The binder, a nanobody, covers a surface of an ABM domain-containing protein from Glomerellales fungi where helices lie beside beta strands and a short stretch of loop. All the structures and binding effects described here come from computation, and none has been measured.

Target sequence: MGTDQIDLVAIITPKKGQTERFLSLFAACAAHAEKSEPGTLRYRIHRGKRDETSGAEELVVCETYENAAALQTHLAGAHVKAMVGEIEAGTLTENVKVIHVTPGAGYERARF

Starting nanobody sequence: QVQLVETGGGSVQAGDSLTLSCAASERLSWSYILGWYRQVPGKEREPVAALNGQGVVLNYADSVEGRFTISRDNAKNTMYLRMSSLKPEDTAVYYCAAKNMYSPSPEYAYWGQGTQVTVSS

Computed backbone of the complex, before any changes:
Amino acid sequence: MGTDQIDLVAIITPKKGQTERFLSLFAACAAHAEKSEPGTLRYRIHRGKRDETSGAEELVVCETYENAAALQTHLAGAHVKAMVGEIEAGTLTENVKVIHVTPGAGYERARF
Amino acid sequence: QVQLVETGGGSVQAGDSLTLSCAASERLSWSYILGWYRQVPGKEREPVAALNGQGVVLNYADSVEGRFTISRDNAKNTMYLRMSSLKPEDTAVYYCAAKNMYSPSPEYAYWGQGTQVTVSS
């Protein structure tokens, strides 16, 4: 009941040298979503700090969609399709992991 | 509608190797997770191995780790399960399955018909 909302965390391992390109493609998706996708409630990327042991750098994306239709609208967008095209070509990422999430514990302070 | 077809099953002796193939009726996008399951008659189907659309292995069952290798060939739209050092306990019907990682359902949406693997002592 009342849980149509879709919350995702994506963990991105960019190919070596491709972090800034991924961020640039993501920014275009985010700008379009902010302007034109009211059902995309949260669309934010964070850079993980480079792991000193492995040298790996991961990106963390937090996505929230009002419902399944909003997710489909987002996935159909031209900027998303362009980014997916580079992923499918094998030139942009080593891995993309998508985790469906629900609230566990913790808090978030209100902001104005 | 995606159709999946397994091939490569058969009867072998303990210690032998087999490779199973899973062909998809159409190209599956990078967002599909592919897996192998197996079922012994009278028991529940159990996971064997899975990988994502980029070929990254997600897991192996403890009972097969080190002996089985999952892979995919995107050009041929085919997933493989290379099974080595086979044991009588590996006797089962093997199924391939697919799901979209953006689907909120934990269940695989597409299943093959299965292929029998029989390992004699």

Residues are numbered sequentially along each chain, with no antibody numbering scheme. Every change is made to the binder, mostly in its three binding loops, CDR1, CDR2 and CDR3. Each trial alters the reference, meaning the best design so far, and is compared with it. Changes carry forward only when a variant becomes the new reference.

## Trial 1: position 56

Val56 in CDR2 rests against the target's Asn95. What does changing valine 56 to glutamine do to predicted affinity?

It lowers it sharply. The variant has no reliable binding pose, so its contacts are unknown. A compact, branched side chain may fit beside Asn95 better than a long, flexible, polar one.

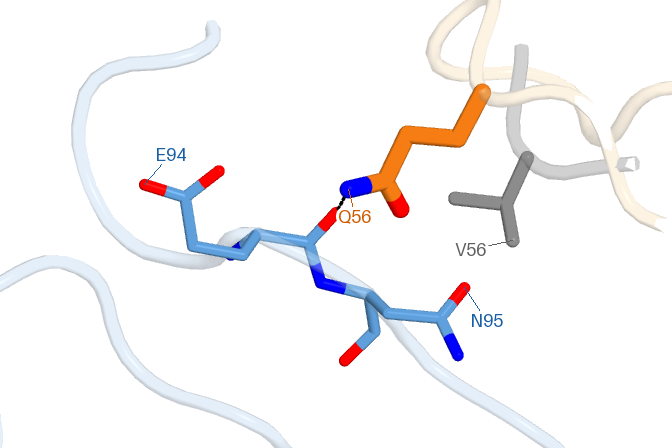
Valine 56 to glutamine near target Glu94 and Asn95, with the old side chain in gray, the new one in orange and target residues in blue. In every panel, a dashed line is a polar contact in that particular model; only those that persist from model to model count as bonds in the text.

## Trial 2: position 101

Met101 in CDR3 lies on the target's Val96 and Val98, and its backbone hydrogen-bonds to target His100. How does changing methionine 101 to arginine affect recognition of the target?

Predicted recognition suffers badly, and no convincing pose emerges. Two valines make a nonpolar bed that probably suits methionine and offers little to a charged group.

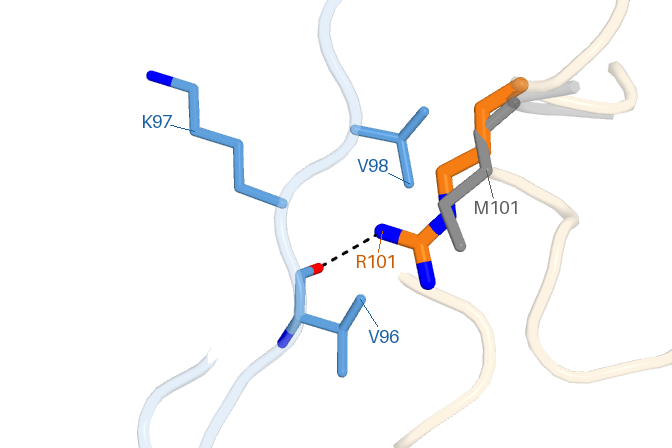
Methionine 101 to arginine, with target Val96, Lys97 and Val98.

## Trial 3: positions 54 and 106

Gln54 in CDR2 hydrogen-bonds to the target's Thr93 and to the backbone of Thr93 and Val96, and touches Asn95. Pro106 in CDR3 has no lasting target contact. Is it true that changing glutamine 54 to arginine and proline 106 to aspartate weakens binding?

It is, and the predicted loss is large, leaving the pose uncertain. Arginine may disrupt the hydrogen bonds, or losing proline may loosen CDR3, but the two effects cannot be separated.

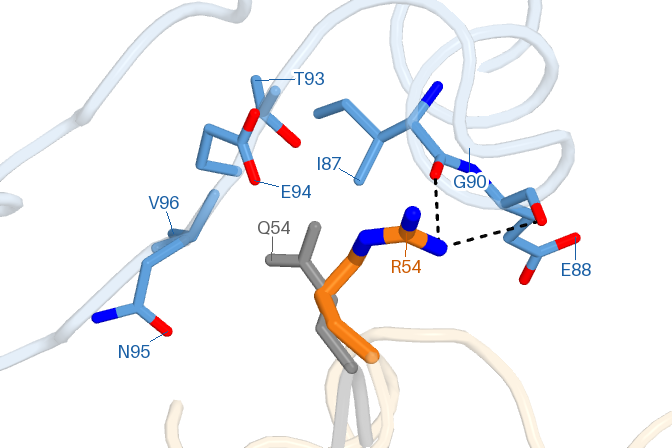
Glutamine 54 to arginine, with target Ile87, Glu88 and Thr93 through Val96.

## Trial 4: position 54

Gln54 still makes its hydrogen bonds to target Thr93 and Val96. What does changing glutamine 54 to histidine do to affinity?

It raises predicted affinity, and this variant becomes the reference. His54 keeps a hydrogen bond to Thr93 and packs against Glu94, Asn95 and Val96. The bonds to the target backbone go, as does the contact of binder Tyr102 with target Leu75. A flat ring that both bonds and covers the strand seems to more than repay those losses.

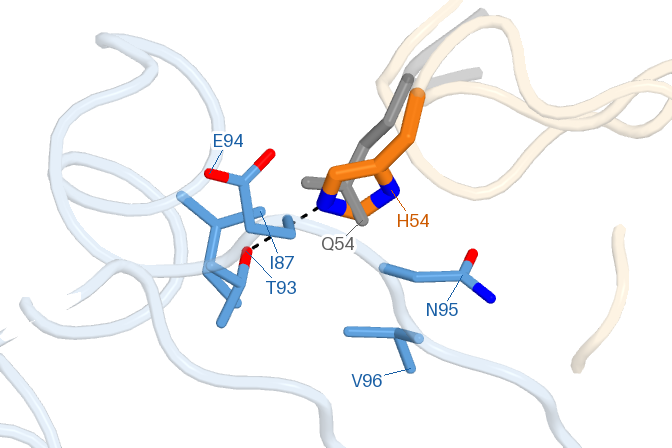
Glutamine 54 to histidine, with target Ile87 and Thr93 through Val96.

## Trial 5: position 101

Met101 spans the target's Val96 and Val98. How well is the target recognised after changing methionine 101 to glutamate?

Less well, by prediction. Glu101 keeps the backbone bond to target His100, still touches Val98 and adds a hydrogen bond to its backbone, but loses Val96. Both charges have now fared worse here, suggesting that nonpolar coverage matters more than an extra bond.

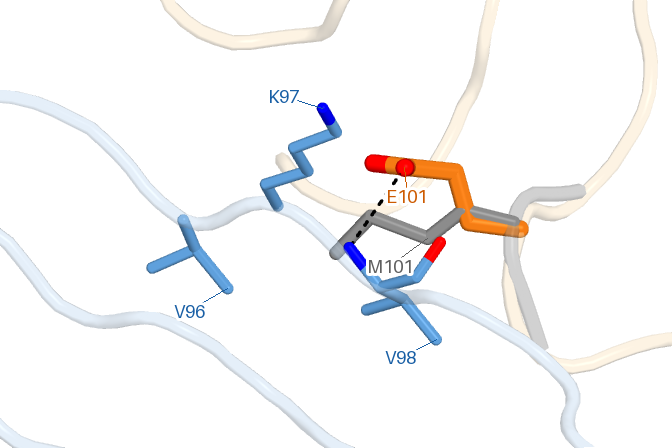
Methionine 101 to glutamate, with target Val96, Lys97 and Val98.

## Trial 6: position 54

His54 bonds to target Thr93 and lies along Glu94, Asn95 and Val96. True or false: changing histidine 54 to asparagine makes binding less tight?

True, it is predicted to be far less tight. Asn54 touches only Asn95 in this model. The smaller side chain probably cannot cover the strand as the ring does.

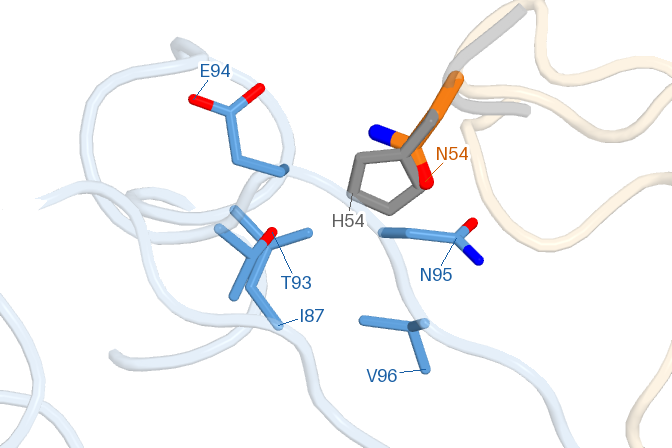
Histidine 54 to asparagine, with target Ile87 and Thr93 through Val96.

## Trial 7: position 29

Ser29 in CDR1 only grazes the target's Glu88. What happens to affinity on changing serine 29 to proline?

Computed affinity stays about the same, so serine remains. Pro29 brushes Glu88 just as lightly, and the loop apparently tolerates its stiffer backbone.

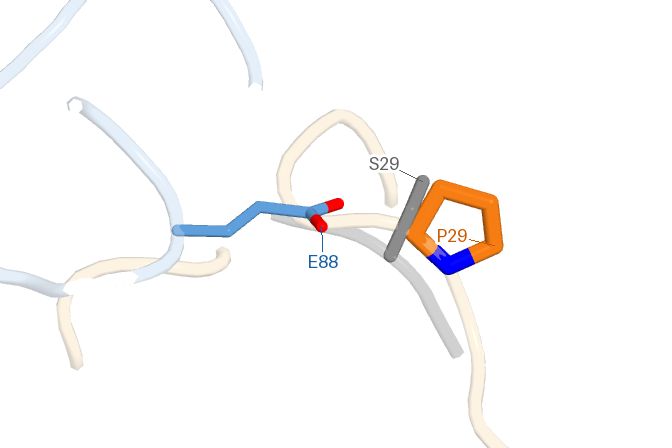
Serine 29 to proline, beside target Glu88.

## Trial 8: positions 30 and 101

Trp30 in CDR1 sits against the target's Val84, Ile87, Glu88 and Val96, while Met101 covers Val96 and Val98. How does recognition respond to changing tryptophan 30 to phenylalanine and methionine 101 to arginine?

It deteriorates greatly in the prediction, with no dependable pose. Arg101 did similar damage alone in trial 2, so this says little about phenylalanine.

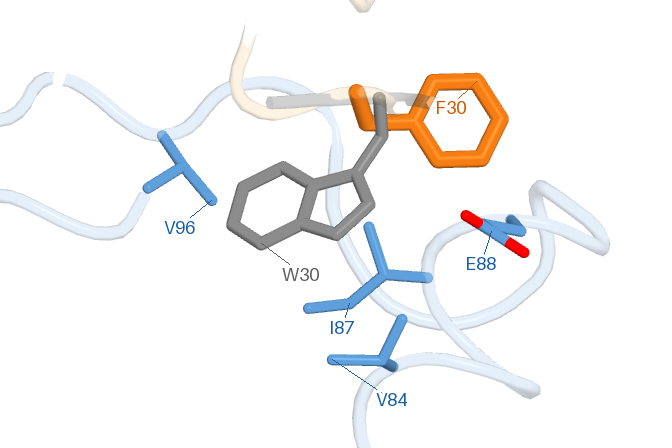
Tryptophan 30 to phenylalanine, laid onto the earlier design's pose, with target Val84, Ile87, Glu88 and Val96.

## Trial 9: position 29

Ser29 makes only its glancing contact with target Glu88. Does changing serine 29 to glutamate leave the binder holding less tightly?

No, predicted binding is roughly equal, and the reference stands. Glu29 also barely reaches Glu88. The like charges might repel, but this position is probably too peripheral for that to matter.

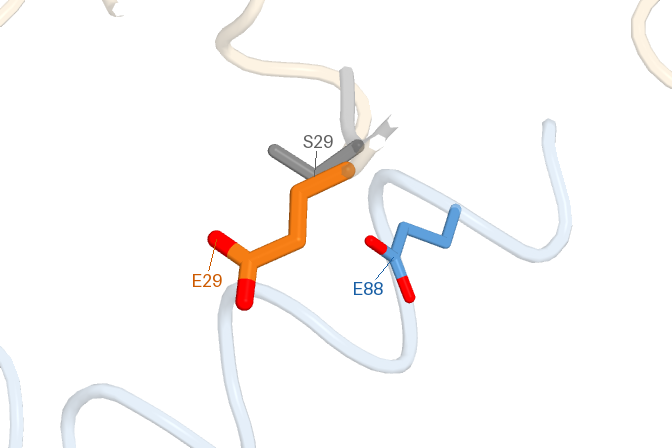
Serine 29 to glutamate, beside target Glu88.

## Trial 10: position 30

Trp30 covers target Val84, Ile87, Glu88 and Val96. What does changing tryptophan 30 to aspartate do to affinity?

Predicted affinity falls steeply, and the binder cannot be placed with confidence. Aspartate is likely too small and polar for this largely hydrophobic patch, and would bring a negative charge close to Glu88.

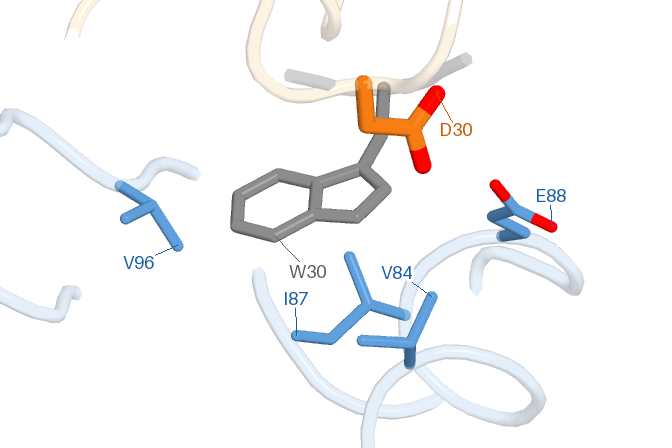
Tryptophan 30 to aspartate, laid onto the earlier design's pose, with target Val84, Ile87, Glu88 and Val96.

## Trial 11: position 30

With Trp30 still on that patch, what effect does changing tryptophan 30 to tyrosine have on recognition?

Modelled recognition improves, making this the new reference. Tyr30 packs against the same target residues, and its backbone now hydrogen-bonds to Glu88. The smaller aromatic ring may preserve the packing while letting the loop settle closer.

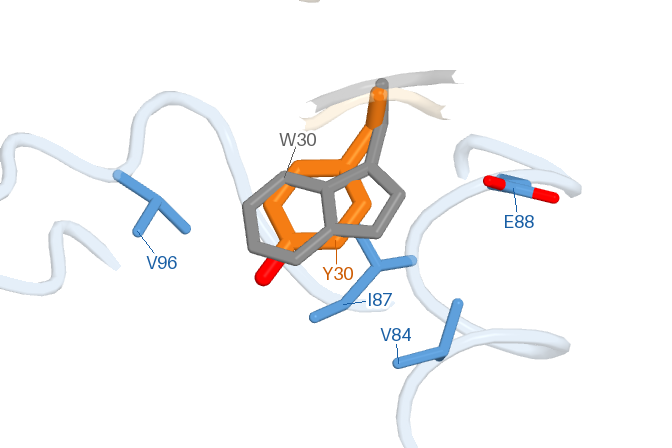
Tryptophan 30 to tyrosine, with target Val84, Ile87, Glu88 and Val96.

## Trial 12: position 30

Tyr30 packs against target Val84, Ile87, Glu88 and Val96, with a backbone bond to Glu88. Is it true that changing tyrosine 30 to arginine weakens binding?

Yes, by a wide margin in the prediction. Arg30 keeps the Glu88 contacts and adds hydrogen bonds to the backbone of Ile87 and Glu88, but no longer packs against Val84, Ile87 or Val96. The new bonds seem a poor exchange for hydrophobic contact.

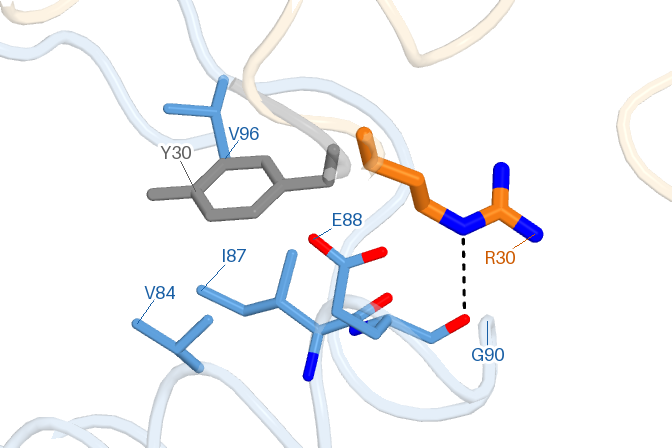
Tyrosine 30 to arginine, with target Val84, Ile87, Glu88, Gly90 and Val96.

## Trial 13: positions 54 and 103

His54 touches target Thr93 through Val96, and the backbone of Ser103 in CDR3 bonds to target His100. What does changing histidine 54 to tryptophan and serine 103 to arginine do to affinity?

It lowers predicted affinity greatly, and no clear pose is found. Tryptophan may be too bulky, or arginine's charge unwelcome, and either could account for the result.

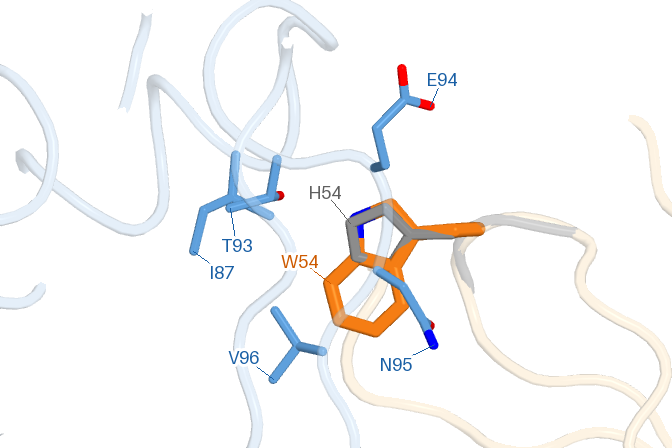
Histidine 54 to tryptophan, laid onto the earlier design's pose, with target Ile87 and Thr93 through Val96.

## Trial 14: position 104

Pro104 in CDR3 leans on the target's His100. How does changing proline 104 to isoleucine affect recognition?

Predicted recognition suffers. Ile104 touches target Ile6 instead of His100, while binder Tyr102 regains target Leu75. Proline's fit against the histidine ring, or its restraint of the loop, may be worth more than these contacts.

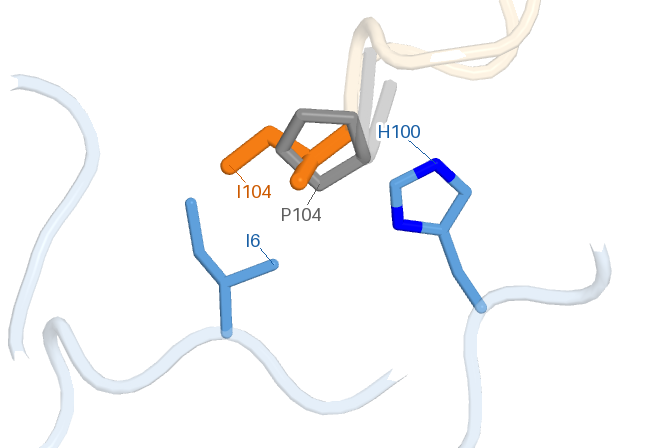
Proline 104 to isoleucine, with target Ile6 and His100.

## Trial 15: positions 103 and 108

Ser103 bonds to target His100 through its backbone, and Tyr108, also in CDR3, has no persistent target contact. True or false: changing serine 103 to phenylalanine and tyrosine 108 to asparagine makes binding less tight?

False, it is predicted to be tighter, and both changes enter the reference. Phe103 gives up the backbone bond and packs against Leu71, Gln72 and Leu75 on a target helix, while binder Tyr102 recovers Leu75. Asn108 stays away from the target. The added hydrophobic contact is a plausible cause, though neither change is tested alone.

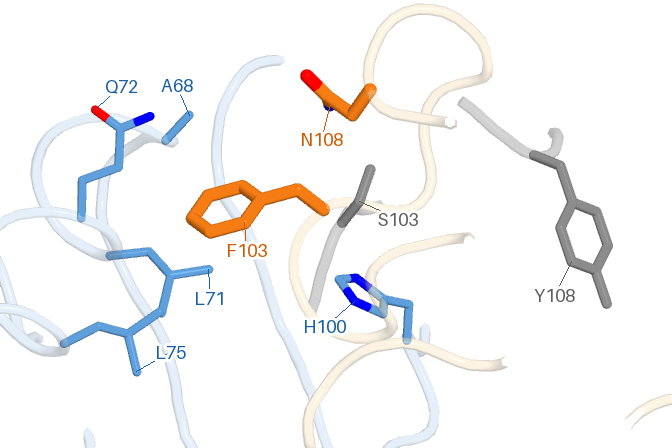
Serine 103 to phenylalanine and tyrosine 108 to asparagine, with target Ala68, Leu71, Gln72, Leu75 and His100.

## Trial 16: positions 103 and 104

Phe103 lies on target Leu71, Gln72 and Leu75, and Pro104 on target His100. What becomes of affinity after changing phenylalanine 103 to glycine and proline 104 to alanine?

Computed affinity drops heavily, and the pose is unresolved. Together the changes remove packing surface and probably make CDR3 more flexible, but their separate shares are unknown.

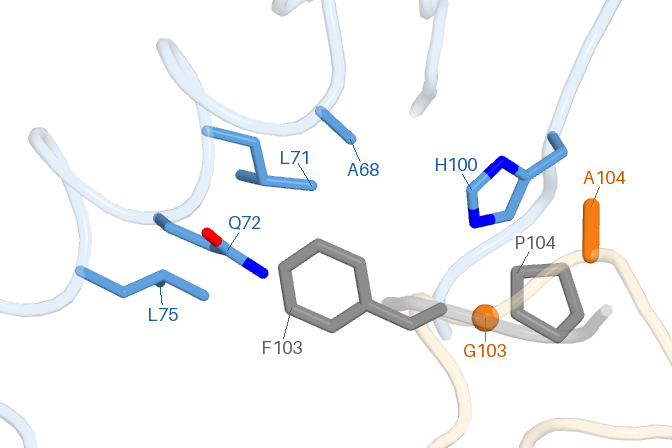
Phenylalanine 103 to glycine and proline 104 to alanine, laid onto the earlier design's pose, with target Leu71, Gln72, Leu75 and His100.

## Trial 17: positions 30 and 54

Tyr30 covers target Val84, Ile87, Glu88 and Val96, and His54 touches Thr93 through Val96. How does recognition fare on changing tyrosine 30 to phenylalanine and histidine 54 to asparagine?

It is predicted to decline. Phe30 keeps all of tyrosine's contacts, and binder Phe103 gains target Ala68. Asn54 this time holds Thr93, Glu94 and Asn95, but again misses Val96. Trial 6 makes asparagine the likelier cause, although losing tyrosine's hydroxyl could contribute.

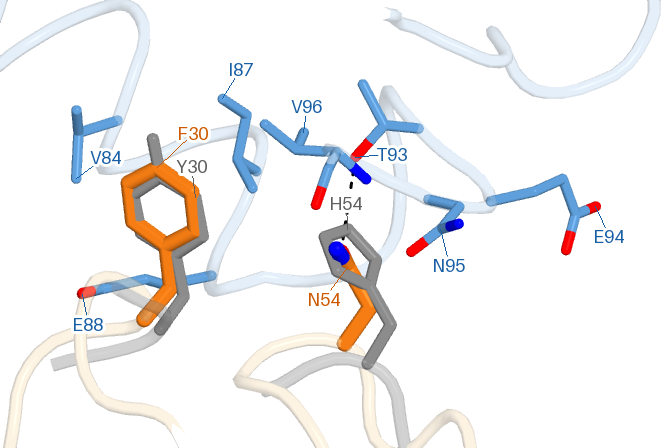
Tyrosine 30 to phenylalanine and histidine 54 to asparagine, with target Val84, Ile87, Glu88 and Thr93 through Val96.

## Trial 18: position 102

Tyr102 in CDR3 packs against the target's Leu8, Leu75 and Val98, and its backbone bonds to target His100. Does changing tyrosine 102 to methionine weaken binding?

Yes, predicted binding is far weaker, with no trustworthy pose. Methionine is hydrophobic, but probably cannot replace a broad, rigid ring bridging the strands and helix.

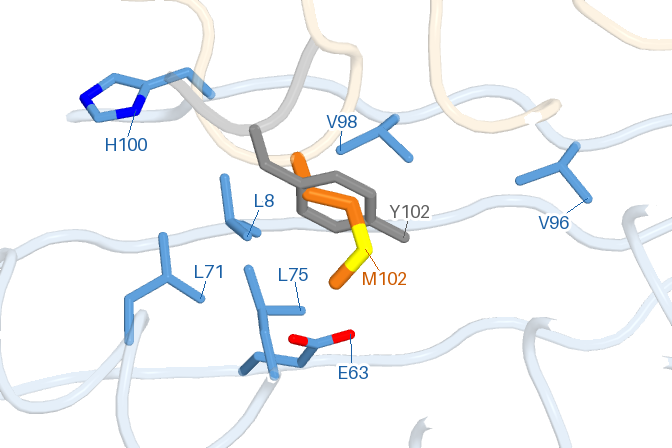
Tyrosine 102 to methionine, with target Leu8, Leu75, Val98 and His100 among the surrounding residues.

## What the target wants

The best design is the reference from trial 15. It carries tryptophan 30 to tyrosine, glutamine 54 to histidine, serine 103 to phenylalanine and tyrosine 108 to asparagine. It is predicted to bind far better than the start, with a confidently modelled interface.

Final nanobody sequence: QVQLVETGGGSVQAGDSLTLSCAASERLSYSYILGWYRQVPGKEREPVAALNGHGVVLNYADSVEGRFTISRDNAKNTMYLRMSSLKPEDTAVYYCAAKNMYFPSPENAYWGQGTQVTVSS

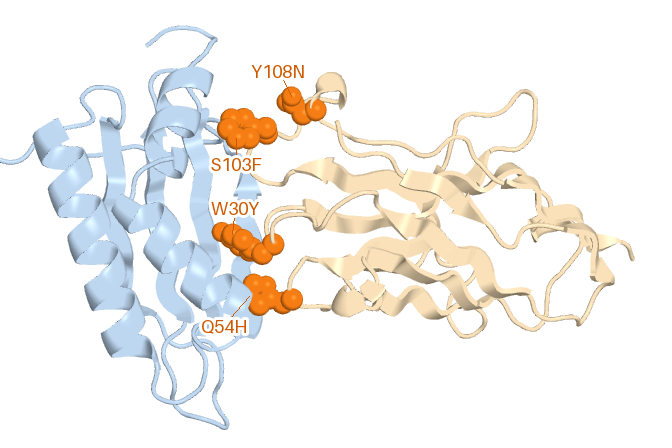
The final complex, with the target in pale blue, the binder in pale orange and side chains that differ from the start as orange spheres.

The predictions favor rings and nonpolar side chains across this surface. In CDR1, position 30 wants an aromatic ring, preferably tyrosine, over target Val84, Ile87, Glu88 and Val96. Position 29 is permissive, even though its serine bonds to Glu88 in the final model. In CDR2, histidine does best at 54, bonding to target Thr93 while covering Glu94 through Val96. Binder Asn52 bonds to target Asn95, and valine is preferred to glutamine at 56.

In CDR3, the predictions favor Met101 on target Val96 and Val98, Tyr102 across Leu8, Leu75 and Val98, and Pro104 against His100, which also receives backbone bonds from positions 101 and 102. Phe103 on the helix at Leu71, Gln72 and Leu75 looks helpful, though it is only tested alongside Asn108. The things to avoid are charge at 30 or 101, asparagine at 54, giving up the rings at 102 or 104, and exchanging hydrophobic packing for extra hydrogen bonds.